Target, a carboxymuconolactone decarboxylase family protein: MNQNRFEIGLEQLTKIDGSAGETVIESLQDICPDLAKFTIEYPFGDIYTRQGLDLKSREIATVAALTAMGNCQPQLKVHLHAALNVGCTEEELKEVILQMSVYAGFPAALNGMFAFKDVLNESKDA

Starting design, a 73-residue minibinder: MRKRLTPRGLRFLRRYARRAGSPEAREALAAVERTYARMGGRVSVMEAVSLFAVIEGLSKREMRRLRRRLERL

A model of the two together, with the target as the first chain:
């Protein structure tokens, strides 16, 4: 029997950040279960499973994008945890965030770095 | 840290899906069993509950009830 898209996405997200998928589902199940389903099955089932880019590179790109966009702090923190888990180093992620000062300005870079500081403190406390 | 789905928990889910009797419950169980096999049994209670919640369509209340039951097994 073939895996469905949600099953694939949840499996992928569990590999990269085991707590993130269940948190999304639990927090959205009473207001919009479909949003929880879609945010797992499409990014992690359909996109992240593609062979053209490895997980480390995908997380670097995602951290860059979320830092540059701004107003994505919860999602940025999820992906900073995931990036560390798939093998990005603290120094690499600092470099990625710092580089966004060039393209998104210092407010975005500062907010991203403060989010990363929070993530590093959470990892030590865990 | 996260509670793992035990063999007793998996047996409970089989009974749970049979009682529900729907195609959605059968598919949710199948997804849990596939994940369990692929991961060498390393499936959390909440991962299993999440598969049922989304595939079968559990309410938040039903999701919490199922989670609590499985965590005791």
């Amino acid at each position: 029997m073939n895996q469905n898209r949600f099953e694939i996405g949840l499996e992928q997200l569990t590999k990269i950040d085991g707590s993130a998928g269940e948190t999304v589902i639990e927090s959205l199940q009473d207001i919009c279960p479909d949003l929880a389903k879609f945010t797992i099955e499409y990014p992690f089932g359909d996109i992240y499973t593609r062979q053209g880019l490895d997980l480390k590179s995908r997380e670097i790109a995602t951290v860059a994008a979320l830092t540059a966009m701004g107003n994505c702090q919860p999602q940025l923190k999820v992906h900073l945890h995931a990036a560390l888990n798939v093998g990005c180093t603290e120094e690499e992620l600092k470099e990625v965030i710092l580089q966004m000062s060039v393209y998104a300005g210092f407010p975005a870079a500062l907010n991203g770095m403060f989010a990363f500081k929070d993530v590093l403190n959470e990892s030590k406390d865990a | 840290m996260r509670k793992r789905l035990t063999p007793r928990g998996l047996r409970f889910l089989r009974r749970y899906a049979r009682r529900a009797g729907s195609p959605e419950a059968r598919e949710a169980l199948a997804a849990v069993e596939r994940t369990y096999a692929r991961m060498g049994g390393r499936v959390s209670v909440m991962e299993a509950v999440s598969l049922f919640a989304v595939i079968e369509g559990l309410s938040k209340r039903e999701m919490r009830r199922l989670r609590r039951r499985l965590e005791r097994l």

The site was a mostly helical face of the target, with hydrophobic F6, L10 and I25 lying between two acidic pairs, E7/E11 and E22/E26. Binder helix 3 laid L51 and V54 on the hydrophobic patch. R34 and R38 of binder helix 2 formed salt bridges on the first acidic flank, and R2 and R67 on the second. All the structures and outcomes described here were computed, not measured.

Step 1. Modeling suggested that, upon S50L and L58Y, the binder lost affinity for the target. Binder S50 had grazed the hydrophobic patch, and the L58 backbone had hydrogen-bonded to target Q29. Larger side chains may have crowded the interface, but the variant could not be placed reliably. The starting design remained the best design so far.

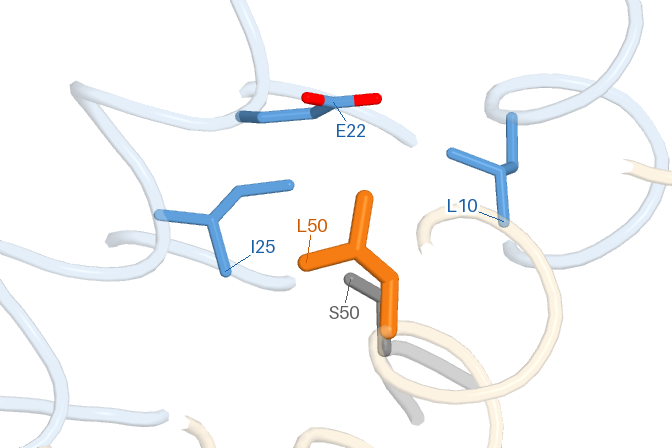
S50L beside target L10, E22 and I25, with the old side chain in gray, the new one in orange and target residues in blue. Here and below, any dashes link polar atoms that lie close in one sampled model; a bond that most other predictions lack is treated as absent in the text.

Step 2. The A31L, S44T, K60R variant was predicted to bind far less tightly than the best design so far. Binder A31 had rested against target E7, and K60 had paired with target D30. Leucine may have been too bulky in place of alanine, though no dependable complex emerged to confirm this.

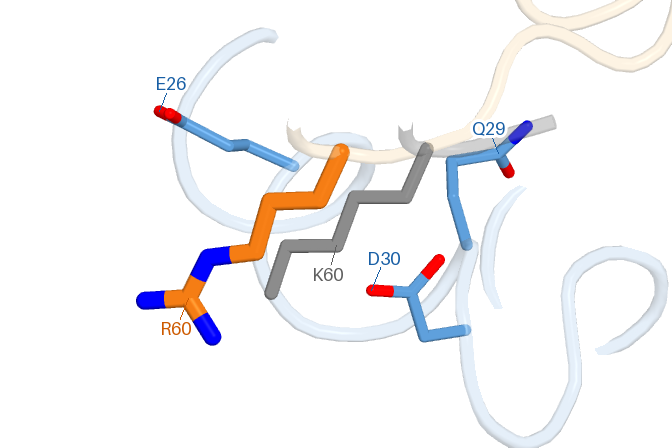
K60R with target E26, Q29 and D30.

Step 3. Following T35S, M46H and L51Y, the binder was expected to bind about as strongly as before. Binder S35 and H46 added hydrogen bonds to target E11 and E22, respectively, and Y51 kept the leucine's packing partners. Binder R2 and R38 each lost a salt bridge, perhaps cancelling the gains. The changes were not kept.

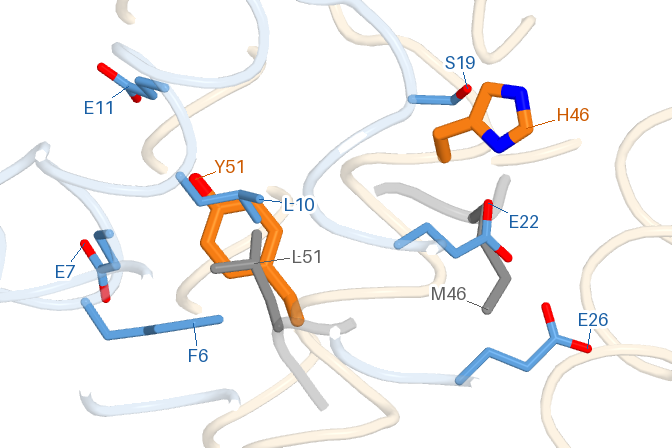
L51Y and M46H with target F6, E7, L10, S19 and E22.

Step 4. For the P7R, S44L, L51M variant, computed binding was on par with the best design so far, which stayed in place. Binder positions 7 and 44 made little or no contact in either form. M51 held target L10 but let go of F6 and E7, possibly offset by new packing from binder R34, M46 and S50.

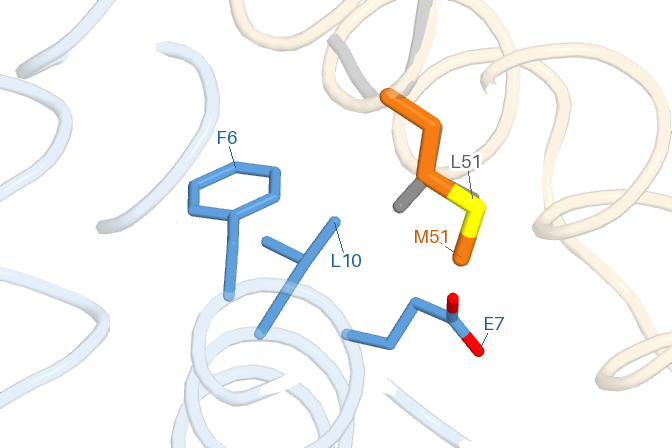
L51M against target F6, E7 and L10.

Step 5. Upon E27F and R34Y, the binder lost much of its predicted affinity. Replacing binder E27 removed a like charge near target E7, but replacing R34 removed a salt bridge to that same glutamate. The lost bridge seemed the likelier cause, although the new binding mode was uncertain.

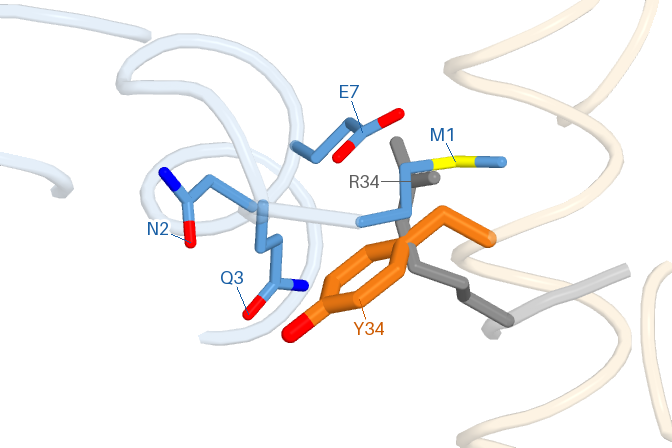
R34Y near target M1, N2, Q3 and E7.

Step 6. The E27Q, A30L, V54S variant was modeled as binding much less tightly. Binder V54 had nestled against target F6, I25 and K37, and a small polar serine would cover that surface poorly. With several changes and no trustworthy placement, this remained an inference.

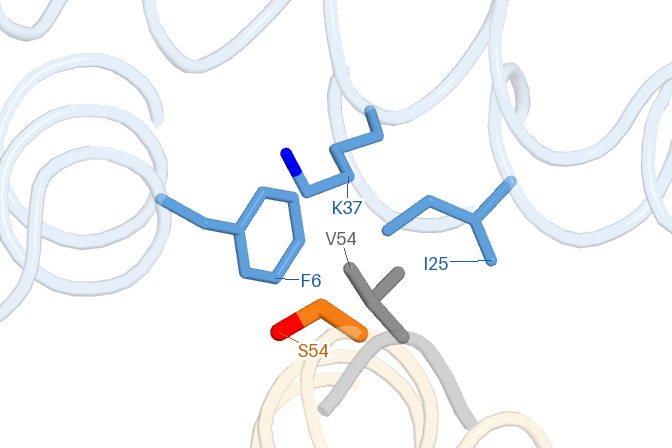
V54S, laid onto the earlier design's pose, with target F6, I25 and K37.

Step 7. Following R2N, A30M and R34H, the binder was predicted to bind more weakly. Binder R2 and R34 had bridged to target E22 and E7, respectively, and neither asparagine nor a mostly neutral histidine supplies their charge. The variant's own contacts could not be established.

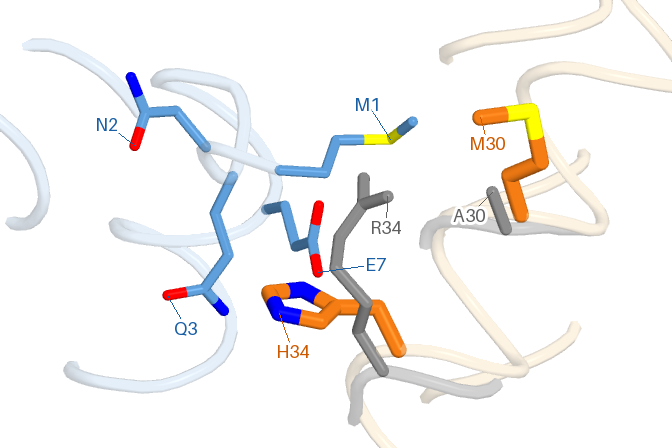
R34H and A30M near target M1, N2, Q3 and E7.

Step 8. With E27L and M46Q, modeled binding was about level with the best design so far, and neither change was kept. Binder L27 ended the like-charge approach to target E7, while Q46 lay against target E22 as methionine had. Salt bridges shifted elsewhere, and relieving the repulsion brought no evident net benefit.

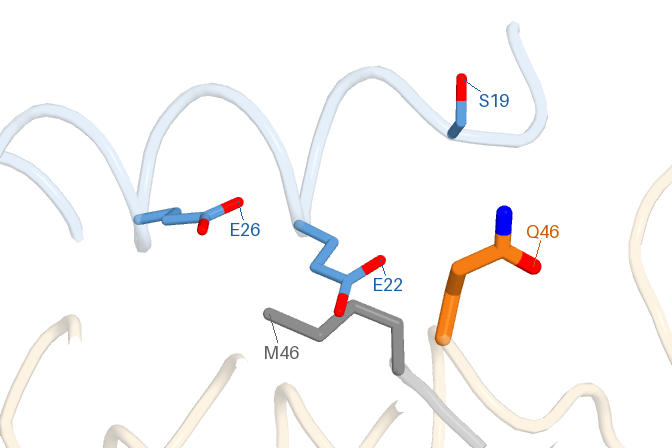
M46Q with target S19, E22 and E26.

Step 9. Modeling suggested that, upon M46H, E47M and I55Y, the binder gained affinity. All three sat in binder helix 3. H46 reached target S19 and hydrogen-bonded to E22, while Y55 packed against and hydrogen-bonded to target E7, where isoleucine had only brushed N4. Binder M47 kept the contact with target T14 and added E11, removing a negative charge from beside an acidic surface. M46H had come without a net gain in step 3, which hinted at the other two changes without isolating either. All three were carried forward.

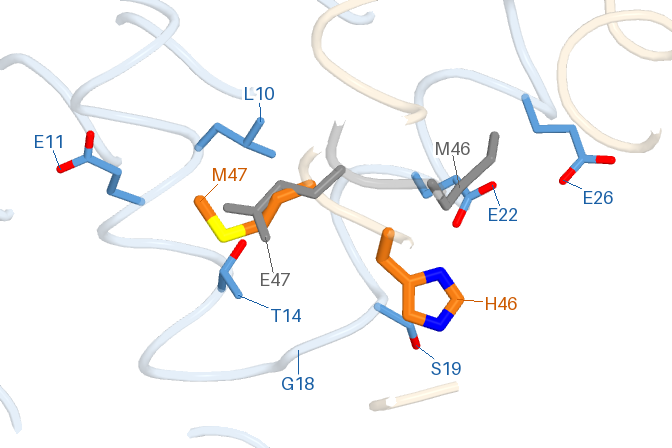
M46H and E47M with target L10, E11, T14, S19 and E22.

Step 10. The M1R, R34M, R38F variant was predicted to bind far less tightly than the step 9 design. Binder R34 and R38 had supplied the salt bridges to target E7 and E11. Hydrophobic replacements would leave those carboxylates without countercharges, a plausible reason why no convincing complex formed.

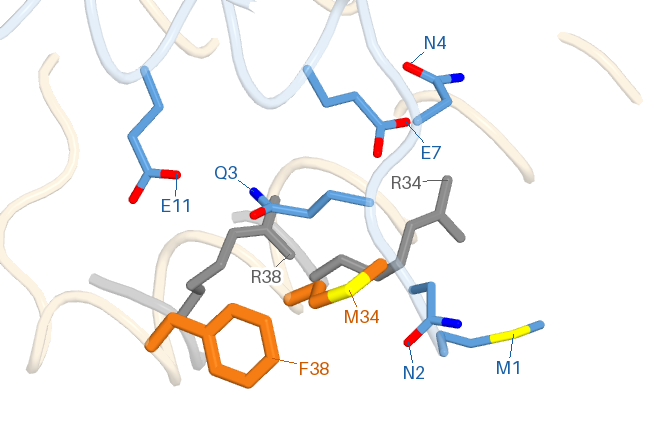
R38F and R34M with target N4, E7 and E11.

Step 11. Following R4L and S44P, the binder was expected to bind more strongly. Both were binder loop positions: residue 4 made no lasting contact before or after, and P44 only skimmed target T14. Binder H46 gained packing on T14 but lost its hydrogen bond to target E22. The contacts did not explain the gain, though proline may have stiffened the approach to helix 3. Both changes were kept.

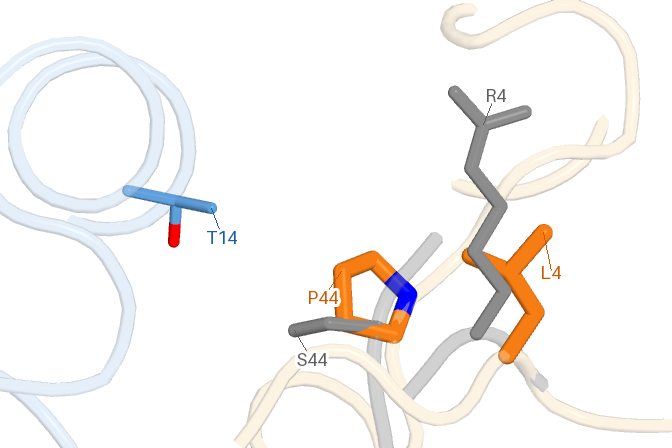
S44P and R4L, with target T14.

Step 12. For the L13A, T35S, E56D variant, computed binding was stronger than that of the step 11 design. Binder T35, in helix 2, had lacked a stable contact, whereas S35 packed against target E11 and hydrogen-bonded to it. Binder R34, R38 and L51 also gained contacts with target N4 or E7. The smaller serine may have let the helix settle closer, although binder positions 13 and 56, both out of contact, could have helped indirectly. This became the best design so far.

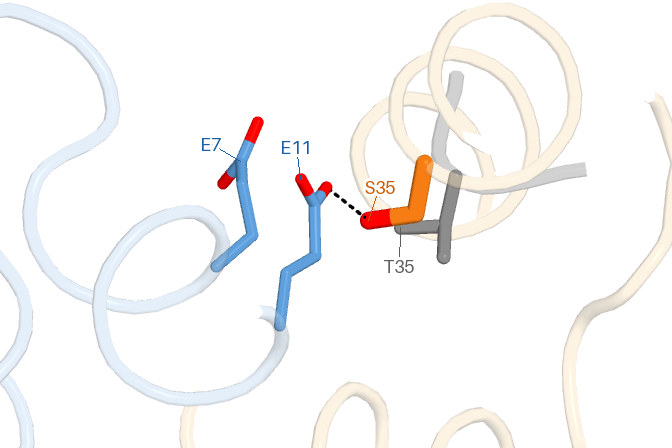
T35S with target E7 and E11.

Step 13. Upon A53H, K60H and R64N, predicted affinity fell sharply. The binder's A53 backbone had hydrogen-bonded to target Q29, while K60 had packed against target E26 and R64 had formed a salt bridge with it. Lost positive charge or added bulk could have been responsible, but the pose was too uncertain to tell.

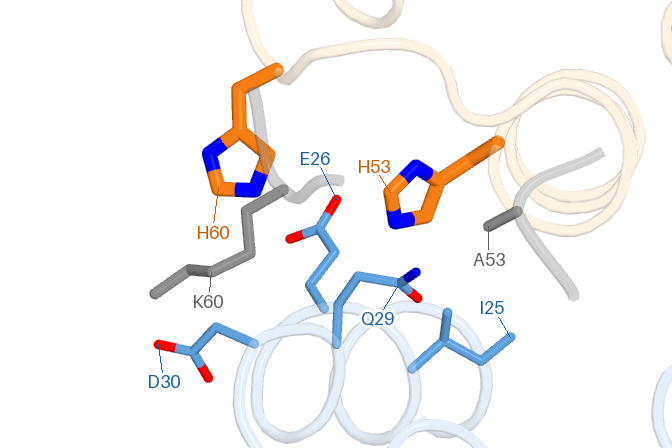
A53H and K60H with target I25, E26, Q29 and D30.

Step 14. The L51Y, M63Q, R64E variant was modeled as binding much less tightly. Binder Y51 kept the leucine's partners, as in step 3, so suspicion fell on helix 4. There Q63 gave up most of the methionine's packing on target I25 and E26, and binder E64 turned a salt bridge with E26 into a meeting of like charges.

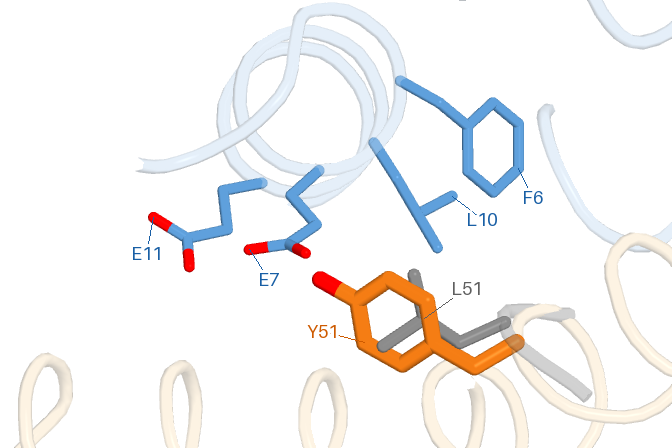
L51Y with target F6, E7, L10 and E11.

Step 15. Following the reversions S35T and M47E, the binder was predicted to bind far more weakly. Binder T35 lost the hydrogen bond to target E11, and E47 held on to target L10 but not E11 or T14. Binder R38 and M39 also stopped packing on E11, suggesting that the contacts around this target glutamate depended on one another.

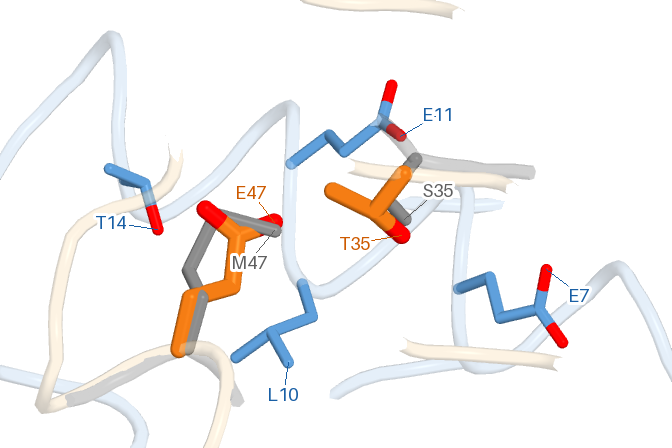
M47E and S35T with target E7, L10, E11 and T14.

Step 16. With L51R, A53E and L58F, computed binding was much weaker than that of the best design so far. Binder L51 had covered target F6, E7 and L10, and the backbones of binder A53 and L58 had held target Q29. New charges beside the hydrophobic patch were probably costly to bury, though no reliable structure showed it.

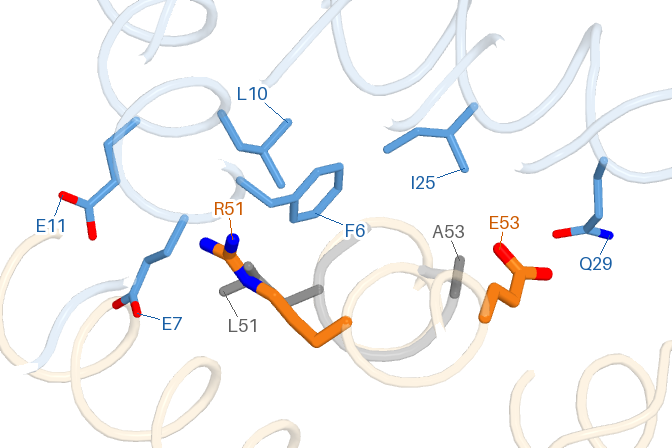
L51R and A53E with target F6, E7, L10, I25 and Q29.

Step 17. Modeling suggested that, upon R34K and H46E, the binder lost affinity. Binder K34 still bridged to target E7, but traded arginine's contacts with target N4 for a hydrogen bond to the N2 backbone. Binder E46 lost target T14 and brought an acid next to E22. Either change might have unsettled binder S35, which came away from target E11.

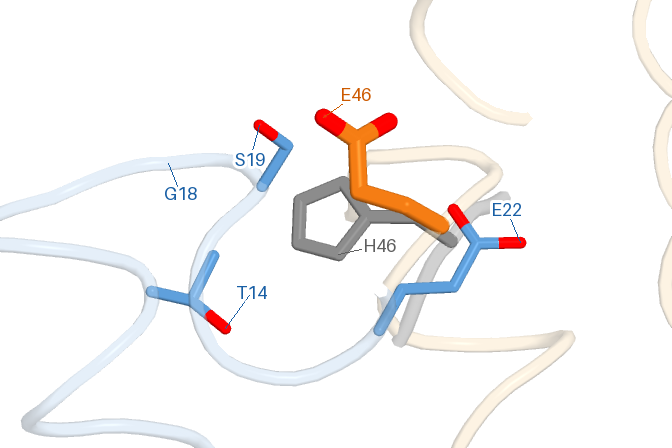
H46E with target T14, G18, S19 and E22.

Step 18. The M39Y, M63R variant was expected to bind far less tightly. Binder M39 had lain against target E11, and M63 against target I25 and E26. The variant found no well-defined position. As with glutamine in step 14, a polar group at binder position 63 may have suited the target's isoleucine poorly, despite the acids nearby.

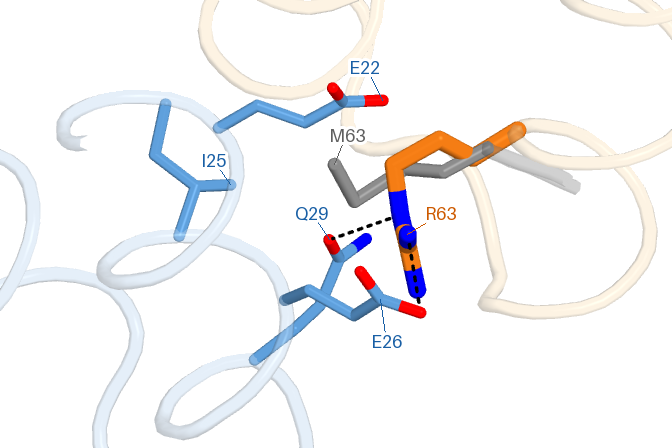
M63R with target E22, I25, E26 and Q29.

Step 19. Following S35L, M39I and V49I, the binder was predicted to bind more weakly. Binder L35 had no hydroxyl to offer target E11, and both it and I39 only grazed a residue that their predecessors had packed against. Closer contact between binder I49 and target E22 apparently did not compensate.

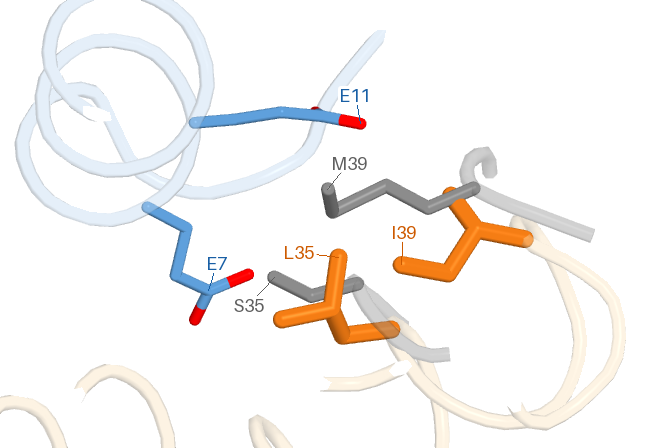
S35L and M39I with target E7 and E11.

The best design overall came from step 12 and was predicted to bind far better than the start. It carried R4L, L13A, T35S, S44P, M46H, E47M, I55Y and E56D.

Final design: MRKLLTPRGLRFARRYARRAGSPEAREALAAVERSYARMGGRVPVHMAVSLFAVYDGLSKREMRRLRRRLERL

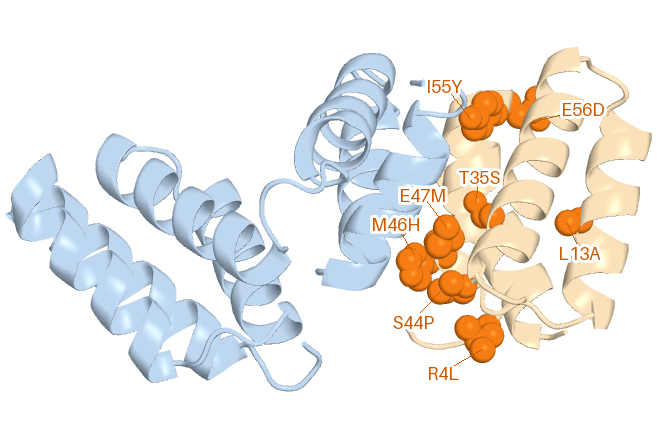
The final complex, with the target in pale blue, the binder in pale orange and side chains that differ from the start as orange spheres.

Against this target, the predictions favored a hydrophobic binder center with positive flanks. Binder M47, L51, V54 and M63 covered target F6, L10, T14 and I25, and position 51 also accepted methionine or tyrosine in the starting background. Binder arginines 34 and 38 met target E7 and E11, while arginines 64 and 67 met the target's E22/E26 flank. The favored design also had a small hydrogen-bonding serine at 35 and a flexible methionine at 39 for target E11, a tyrosine at 55 for target F6 and E7, and a histidine at 46 across target T14, S19 and E22. Its backbone at 53 and 58 held target Q29.

The predictions disfavored variants that removed the flanking arginines, put acids at binder positions 46, 47 or 64, enlarged residue 35, or placed charged or strongly polar side chains at 51, 54 or 63. Every step combined changes, so these preferences were inferred from patterns across variants, and were firmest where several steps agreed.